A lysine sits in the middle of this site on bacterial mercuric reductase, in a loop that leads through a cysteine into a helix beginning with a pair of glycines. Lysine offers a binder both a positive charge and a long hydrocarbon stem.

Target sequence: MIESEVLTVTGMKCGGCETNVKTKLDAIEGVVSVEASFKANEVKVEFDTEKTSLDDIIDTITGAGFTVI

Starting antibody Fv: VH: QITLKESGPTLVKPTQTLTLTCTFSGFSLDNVDIFLSWIRQPPGKALEWLALIGAGDIKFNNPSLKSRLTVTKDTSKNQVVLTMTNMDPVDTATYYCARALTGSAFDYWGQGTLVTVSS VL: DIQMTQSPSSLSTSVGDRVTITCRASQGVDDEFAWYQQKPGKAPKLLIYEASSLESGVASRFSGSGSGTDFTFTISSLQPEDVATYFCQQHWDIPDTFGQGTKLEIK

In silico complex, binder last:
């Protein structure tokens, strides 16, 4: 029901980029927590699989202009 | 040794499209921690950031100019190309390409190229 | 966009004097802040990154301080070769933005 994933995300040049990702993911219904690090190229997310999916999360990140490996 | 150099026309007429090339050496844009930006400076005025390009499909344009700017790259030639449409005399500036690492300032700059927009 | 307000716009002083230039960001930028020197006809040269870190090969008389919104650049003892325009920059958010510059002269 609640899943935890660590994504490799590149293209976050700065702290504002990191905040942008956190804000957009926090807005998704079903996302429980978000941690992002532009220096580590990582986004850690916990989400309710009954409300959202990893694909929706990835699409949101790539829609913001970043790359998920 | 890291180097960057801008090339392209120095005189452009109003409404024309400007195309500038940045040729670089000593680093690769395949490195996910490297970003290359275009930055301009009108005579006697502040620097204005235009756009960046990074690894893969990473591109961002300054929102104030977004519809006018296109940035592309050719990694086999170590080149980045800026295209700017509908040039106007207010776009007269020295155009630079510059490199930044993730979370960092611009540590390497090209020499710049002055582009004059005039009839 | 984050607005950068730099002061003074120009400064004329003597060799050996202490020089202070300030820059204010319209919102917090943590330490994602830099200072550049630019001489006529030349590209900017990075002096200070991360608000207070000295770039490699830069003289130790240059320094930076501050965090958040208020930043200060100092030349401890002005030298003749320091005649230039100095700019601040934030790189916390896109678009990167720059101060209008401070033209430094020796009287």
């Amino acid at each position: 029901m609640i899943e935890s994933e660590v994504l490799t995300v590149t293209g976050m040049k700065c702290g504002g980029c990191e905040t942008n990702v956190k804000t957009k993911l926090d807005a998704i219904e079903g996302v429980v927590s978000v941690e992002a690090s532009f220096k580590a190229n990582e986004v850690k997310v916990e989400f309710d699989t009954e409300k959202t999916s990893l694909d929706d999360i990835i699409d949101t990140i790539t829609g913001a202009g970043f790359t998920v490996i | 040794q890291i180097t960057l150099k801008e090339s392209g026309p120095t005189l452009v007429k109003p409404t024309q499209t400007l195309t500038l090339t940045c040729t670089f050496s000593g680093f690769s844009l395949d490195n996910v921690d490297i970003f290359l930006s275009w930055i301009r400076q009108p005579p006697g005025k502040a620097l204005e950031w235009l756009a960046l390009i990074g690894a893969g499909d990473i591109k961002f344009n300054n929102p104030s100019l977004k519809s006018r700017l296109t940035v592309t790259k050719d990694t086999s030639k170590n080149q980045v190309v800026l295209t700017m449409t509908n040039m106007d005399p207010v776009d007269t500036a020295t155009y630079y390409c510059a490199r930044a690492l993730t979370g960092s300032a611009f540590d390497y700059w090209g020499q710049g190229t002055l582009v004059t927009v005039s009839s | 966009d984050i607005q950068m307000t730099q002061s003074p716009s120009s400064l004329s002083t003597s060799v050996g004097d202490r020089v202070t230039i300030t820059c204010r960001a319209s919102q917090g930028v943590d330490d994602e802040f830099a200072w550049y020197q630019q001489k006529p006809g030349k590209a900017p040269k990075l002096l200070i990154y991360e608000a207070s870190s000295l770039e490699s090969g830069v003289a130790s008389r240059f320094s930076g301080s501050g965090s958040g919104t208020d930043f200060t650049f100092t030349i401890s003892s002005l030298q003749p070769e320091d005649v230039a325009t100095y700019f601040c920059q934030q790189h916390w958010d896109i678009p990167d933005t720059f101060g209008q510059g401070t033209k430094l002269e020796i009287k």

All structures here are computed rather than measured, as is each verdict on whether a substitution helps, harms or preserves binding. Numbering runs sequentially along each chain, not by an antibody scheme. Antibody residues are labelled heavy or light, and all others belong to the target.

At the start, target Lys13 lies against heavy Phe35 and heavy Leu52 and forms a salt bridge with light Asp96. Heavy Ile58 and heavy Phe60 cover Phe66, while light Trp92 rests on Gly15 and Gly16. Each step modifies the best design so far, called the baseline.

## Step 1: light 33 and 94

Light F33L + I94V is expected to reduce affinity. Light 33 makes no lasting target contact with either side chain. At light 94, the shorter valine gives up a faint contact with Cys17, and light Glu32 also stops leaning on Cys14. The smaller side chains may support the light loops less well.

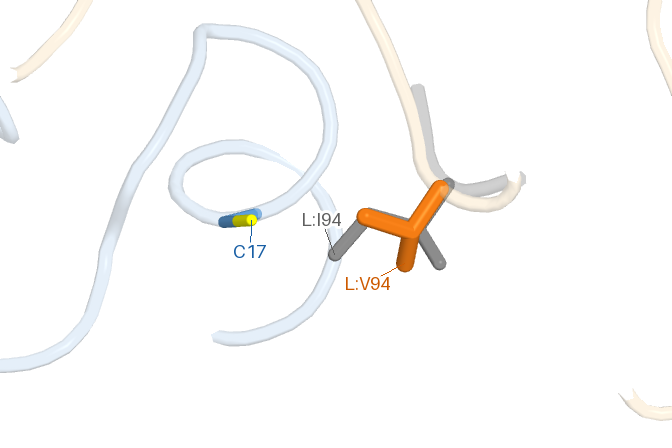
Light I94V beside target Cys17, with the old side chain gray, the new one orange and the target blue. Throughout, dashed lines are the polar contacts of just the one model drawn; some don't hold up in repeat predictions, and the text doesn't count them.

## Step 2: heavy 33 and 100, light 32

Heavy D33E + heavy A100V + light E32R ranks far lower. Both heavy residues only graze the target in the baseline, whereas light Glu32 contacts Cys14 and hydrogen-bonds to the Gly15 backbone. The variant cannot be placed reliably, so its contacts are unknown. The start of a helix generally welcomes negative charge, making arginine a plausible culprit.

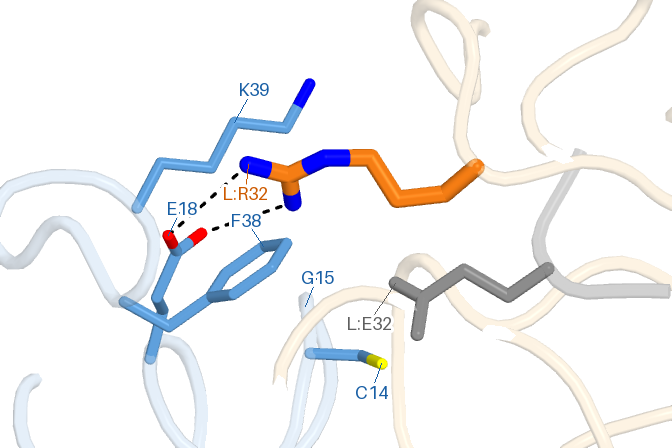
Light E32R near target Cys14, Gly15 and Glu18.

## Step 3: serines and threonines

Heavy D33S + heavy I58T + light W92S + light I94T is a much poorer predicted binder. It removes the isoleucine lying against Gly11 and Phe66 and the tryptophan covering Gly15 and Gly16. No dependable complex emerges, but small polar groups probably cannot replace so much nonpolar surface.

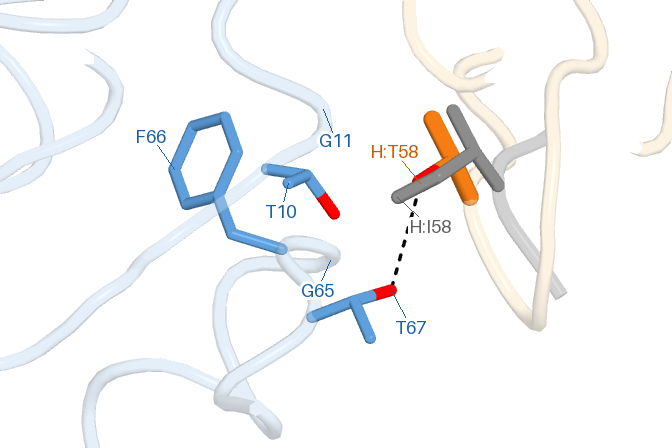
Heavy I58T near target Gly11 and Phe66.

## Step 4: relocating an aspartate

Heavy I58V + heavy F106L + light H91D + light D96A is predicted to diminish binding sharply. Alanine cannot keep light Asp96's salt bridge to Lys13, and valine offers Phe66 less surface. The variant's position is too uncertain to show whether light Asp91 reaches the lysine instead.

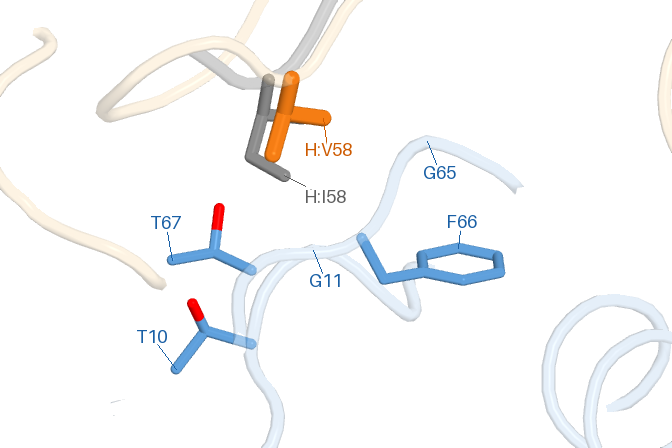
Heavy I58V with target Gly11, Gly65 and Phe66.

## Step 5: heavy 60 and 102, light 53

Heavy F60W + heavy T102K + light S53T is expected to enhance affinity and becomes the baseline. Heavy Trp60 keeps the contacts with Gly65 and Phe66 and extends to Ala64. Where heavy Thr102 meets only Phe38, the lysine lies along Lys13, Phe38 and Lys39, hydrogen-bonding to Asn41 and to the backbones of Phe38 and Lys39.

Its length appears to carry a hydrogen-bond donor to acceptors that threonine cannot reach. Light 53 stays off the interface, so the heavy substitutions are the likelier contributors, though their shares cannot be separated.

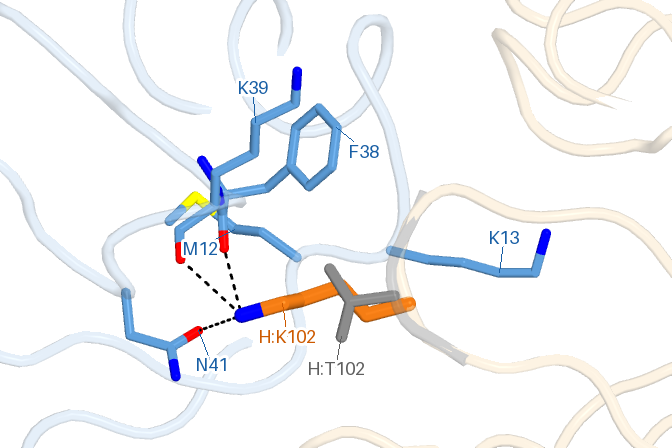
Heavy T102K among target Lys13, Phe38, Lys39 and Asn41.

## Step 6: a glycine and a proline

Heavy G103N + light P95Q ranks higher, and both substitutions carry forward. Heavy Asn103 preserves the glycine's backbone hydrogen bond to Lys13 and adds contact with Phe38. Light 95 has no lasting contact either way, though replacing proline may relax its loop. The gain comes even as light Asp93 leaves Gly16 and light Asp96 loses its salt bridge, so the contacts explain it only partly.

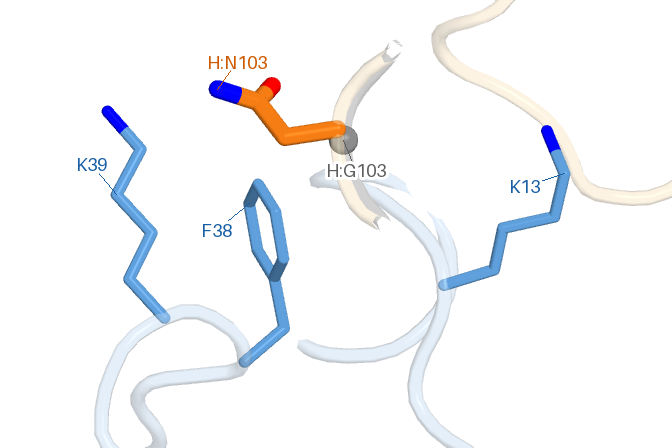
Heavy G103N beside target Lys13, Phe38 and Lys39.

## Step 7: both CDR3 loops

Heavy A100P + heavy N103S + heavy S104M + light W92S is predicted to destabilize the complex severely. Light Ser92 retains the backbone hydrogen bond to Gly16 but loses the ring's coverage of Gly15, Gly16 and Thr19. Heavy Ser103 lets go of Lys13 and Phe38. Heavy Met104 and light Ile94 now meet Lys13 while heavy Lys102 leaves it, apparently too little compensation.

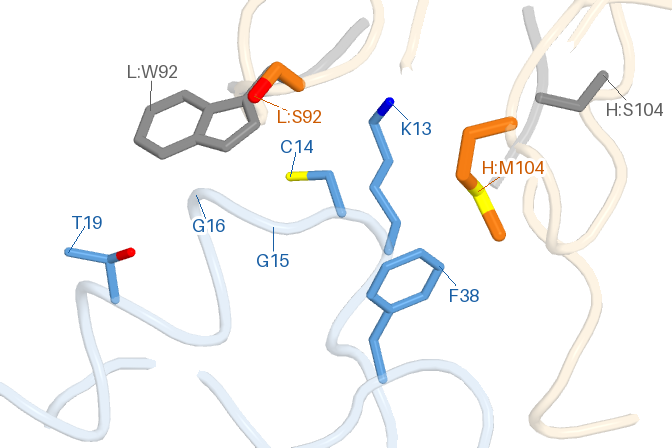
Light W92S and heavy S104M with target Lys13, Gly15, Gly16 and Thr19.

## Step 8: heavy 58, light 32 and 96

Heavy I58V + light E32M + light D96S is expected to reduce affinity greatly. Heavy Val58 still reaches Gly11 but falls short of Phe66, and light Ser96 drops a marginal contact with Lys13. Light Met32 spreads over Cys14, Gly15 and Phe38 but lacks glutamate's hydrogen bond to Gly15. Wider nonpolar contact does not seem to repay these losses.

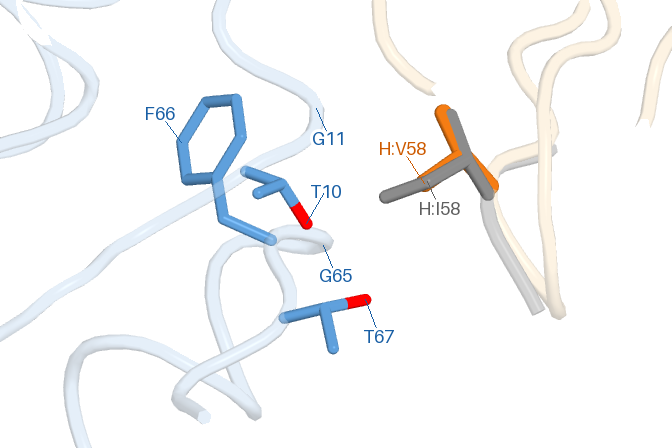
Heavy I58V near target Thr10, Gly11 and Phe66.

## Step 9: heavy 32, 33 and 102

Heavy V32Y + D33K + K102Y ranks much lower. Contacts at heavy 32 and 33 are essentially unchanged. Heavy Tyr102 rests against Phe38 and Lys39 but makes none of the lysine's hydrogen bonds, and heavy Asn103 loses its backbone bond to Lys13. These polar losses probably outweigh a new salt bridge between light Glu50 and Lys39.

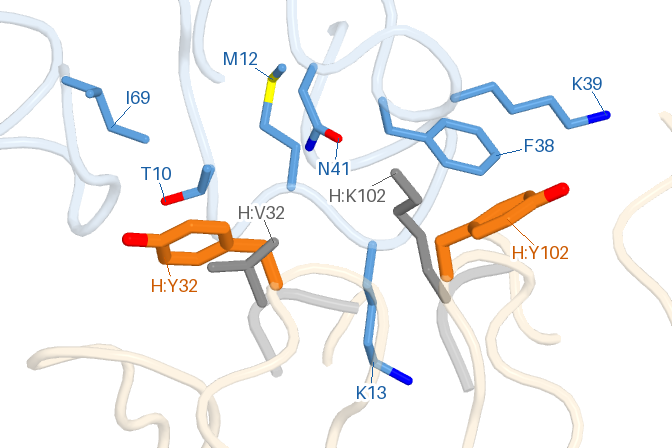
Heavy K102Y and V32Y with target Thr10, Phe38, Lys39 and Asn41.

## Step 10: heavy 33 and 102

Heavy D33T + K102H is a poorer predicted binder. Heavy His102 stays against Lys13 and Phe38 but forms no hydrogen bonds to Phe38, Lys39 or Asn41, perhaps because it is too short. Heavy Thr33 also loses a slight contact with Asn41. Light Asp96 regains its salt bridge to Lys13 without rescuing the variant.

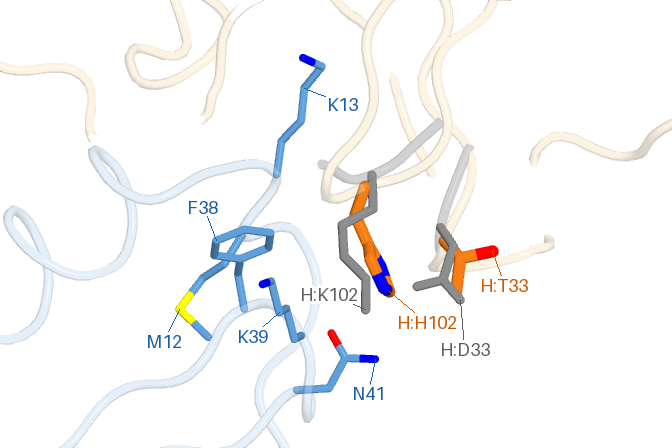
Heavy K102H and D33T near target Lys13, Phe38 and Asn41.

## Step 11: heavy 57, 100 and 104, light 91

Heavy D57E + heavy A100D + heavy S104V + light H91L is predicted to boost binding and becomes the baseline. Heavy Ala100 only brushes Lys13, whereas aspartate forms a salt bridge with it. Heavy Glu57 and heavy Val104 make no lasting contact, and light Leu91 just grazes Cys14.

Elsewhere, light Ile94 settles against Lys13 and Cys14, and light Glu50 pairs with Lys39. In exchange, heavy Lys102 loses its bond to Lys39, and heavy Asn103 loosens from Lys13 and Phe38. Matching both the charge and the stem of Lys13 is a reasonable explanation, although no substitution is tested alone.

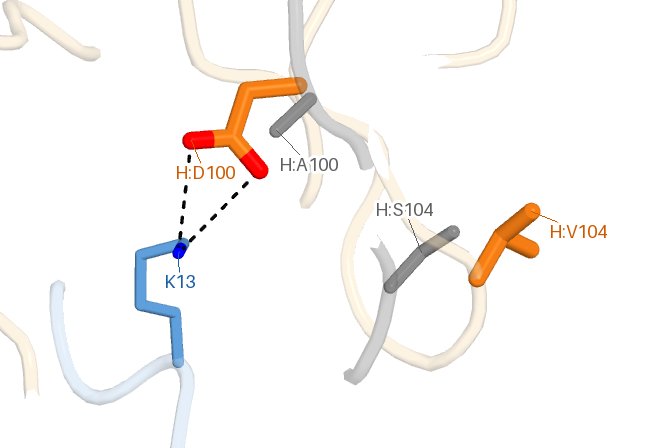
Heavy A100D and S104V beside target Lys13.

## Step 12: heavy 32 and light 92

Heavy V32L + light W92Q is predicted to diminish binding substantially. Heavy Leu32 meets Thr10 just as valine does. Light Gln92 keeps Gly15 and the backbone hydrogen bond but no longer covers Gly16 or Thr19, and light Ile94 slips off Cys14. Glycines leave the helix backbone exposed, which likely suits a broad, flat ring better than a flexible amide.

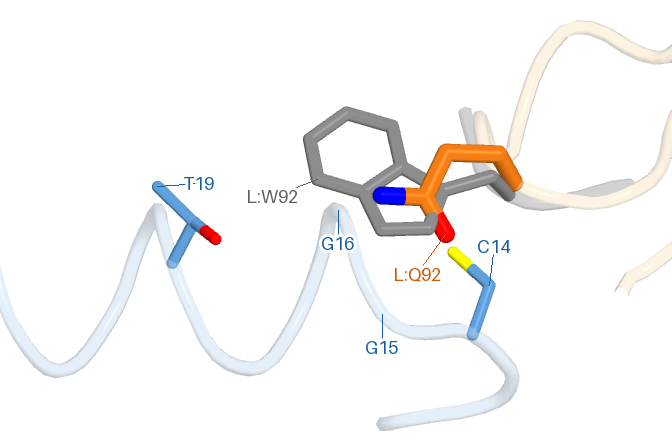
Light W92Q near target Gly15, Gly16 and Thr19.

## Step 13: heavy 60 and 102, light 92 and 94

Heavy W60Y + heavy K102N + light W92Y + light I94V ranks far lower. Each substitution shrinks a side chain that engages the target, around Phe66, Phe38, the helix and Lys13 respectively. With no trustworthy model of the new complex, the damage cannot be traced to a particular position.

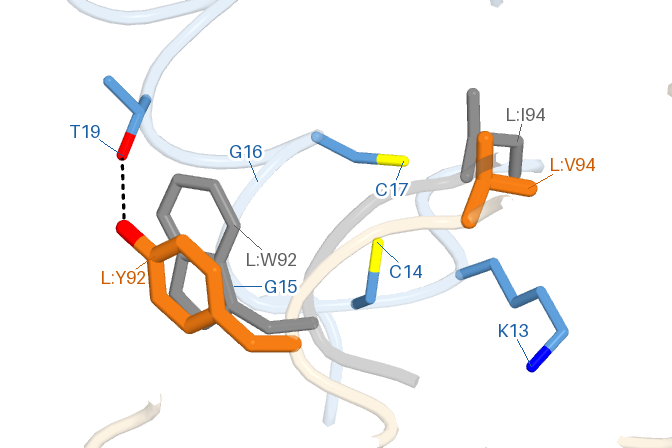
Light W92Y and I94V with target Lys13, Cys14, Gly16 and Thr19.

## Step 14: heavy 102 and 103, light 91 and 92

Heavy K102R + heavy N103D + light L91N + light W92F is a far poorer predicted binder. Heavy Arg102 bonds to the backbones of Phe38 and Lys39, and heavy Asp103 gains a salt bridge to Lys39. However, the arginine misses Asn41 and Lys13, light Phe92 does not reach Thr19, and light Ile94 leaves Cys14. Even conservative replacements seem to disturb the fit here.

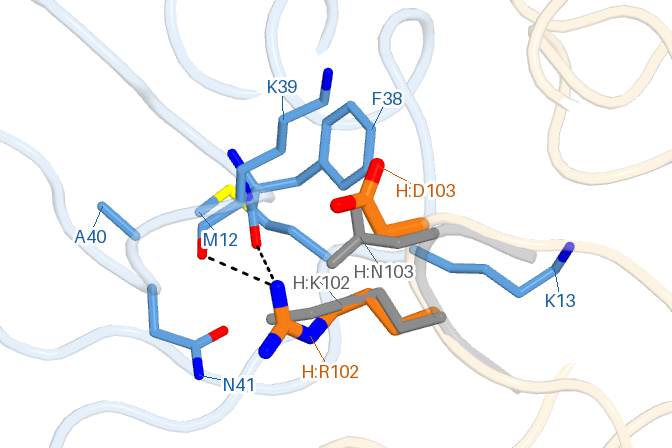
Heavy K102R and N103D among target Lys13, Phe38, Lys39 and Asn41.

## Step 15: heavy 33 and 60, light 92 and 94

Heavy D33Y + heavy W60Y + light W92F + light I94L is predicted to destabilize the complex greatly. It replaces an aspartate that now hydrogen-bonds to Asn41, shrinks the rings over Phe66 and the helix, and reshapes the side chain against Lys13 and Cys14. The variant's placement is uncertain, so any of these could be responsible.

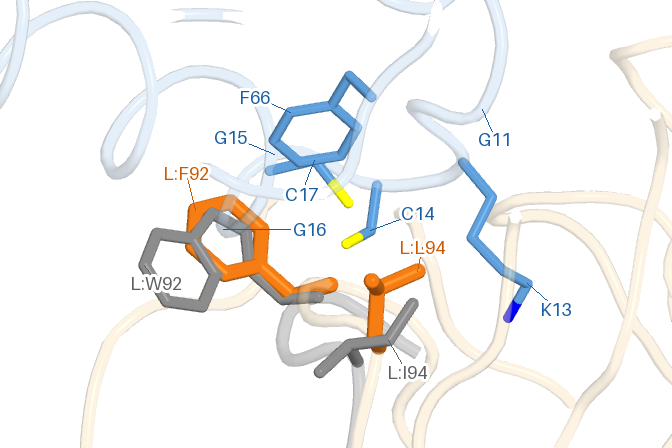
Light W92F and I94L, laid onto the earlier design's pose, near target Lys13, Cys14, Gly15 and Gly16.

## What the predictions favor

The best design comes from step 11 and combines the substitutions of steps 5, 6 and 11. It ranks far higher than the start, and its interface is confidently predicted.

Final design: VH: QITLKESGPTLVKPTQTLTLTCTFSGFSLDNVDIFLSWIRQPPGKALEWLALIGAGEIKWNNPSLKSRLTVTKDTSKNQVVLTMTNMDPVDTATYYCARDLKNVAFDYWGQGTLVTVSS VL: DIQMTQSPSSLSTSVGDRVTITCRASQGVDDEFAWYQQKPGKAPKLLIYEASTLESGVASRFSGSGSGTDFTFTISSLQPEDVATYFCQQLWDIQDTFGQGTKLEIK

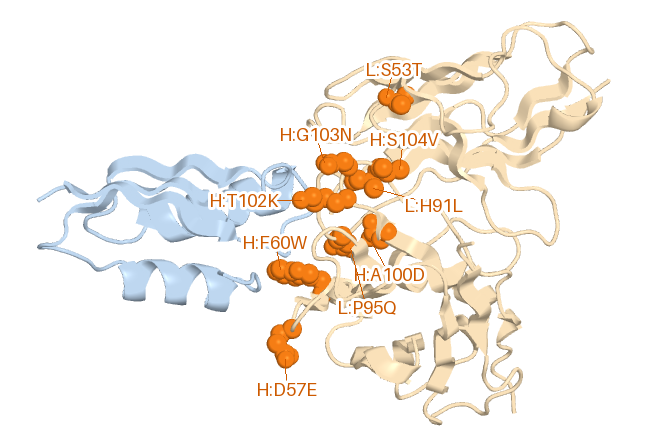
The final complex, with the target pale blue, the binder pale orange and side chains that differ from the start as orange spheres.

The predictions favor surrounding Lys13 with acids at heavy 100 and light 96, both salt-bridged to it in the final model, and with nonpolar side chains at heavy 35, heavy 52 and light 94. At the start of the helix, they prefer tryptophan at light 92 and a hydrogen-bonding glutamate at light 32. Phe38 and Asn41 are best served by lysine at heavy 102, and the Phe66 patch by bulky nonpolar residues, heavy Ile58 and heavy Trp60.

They disfavor smaller side chains at light 92 or heavy 58, removing the acid at light 32, and replacing heavy Lys102, even when a new salt bridge appears elsewhere. Because every step combines substitutions, these preferences are inferences from recurring patterns.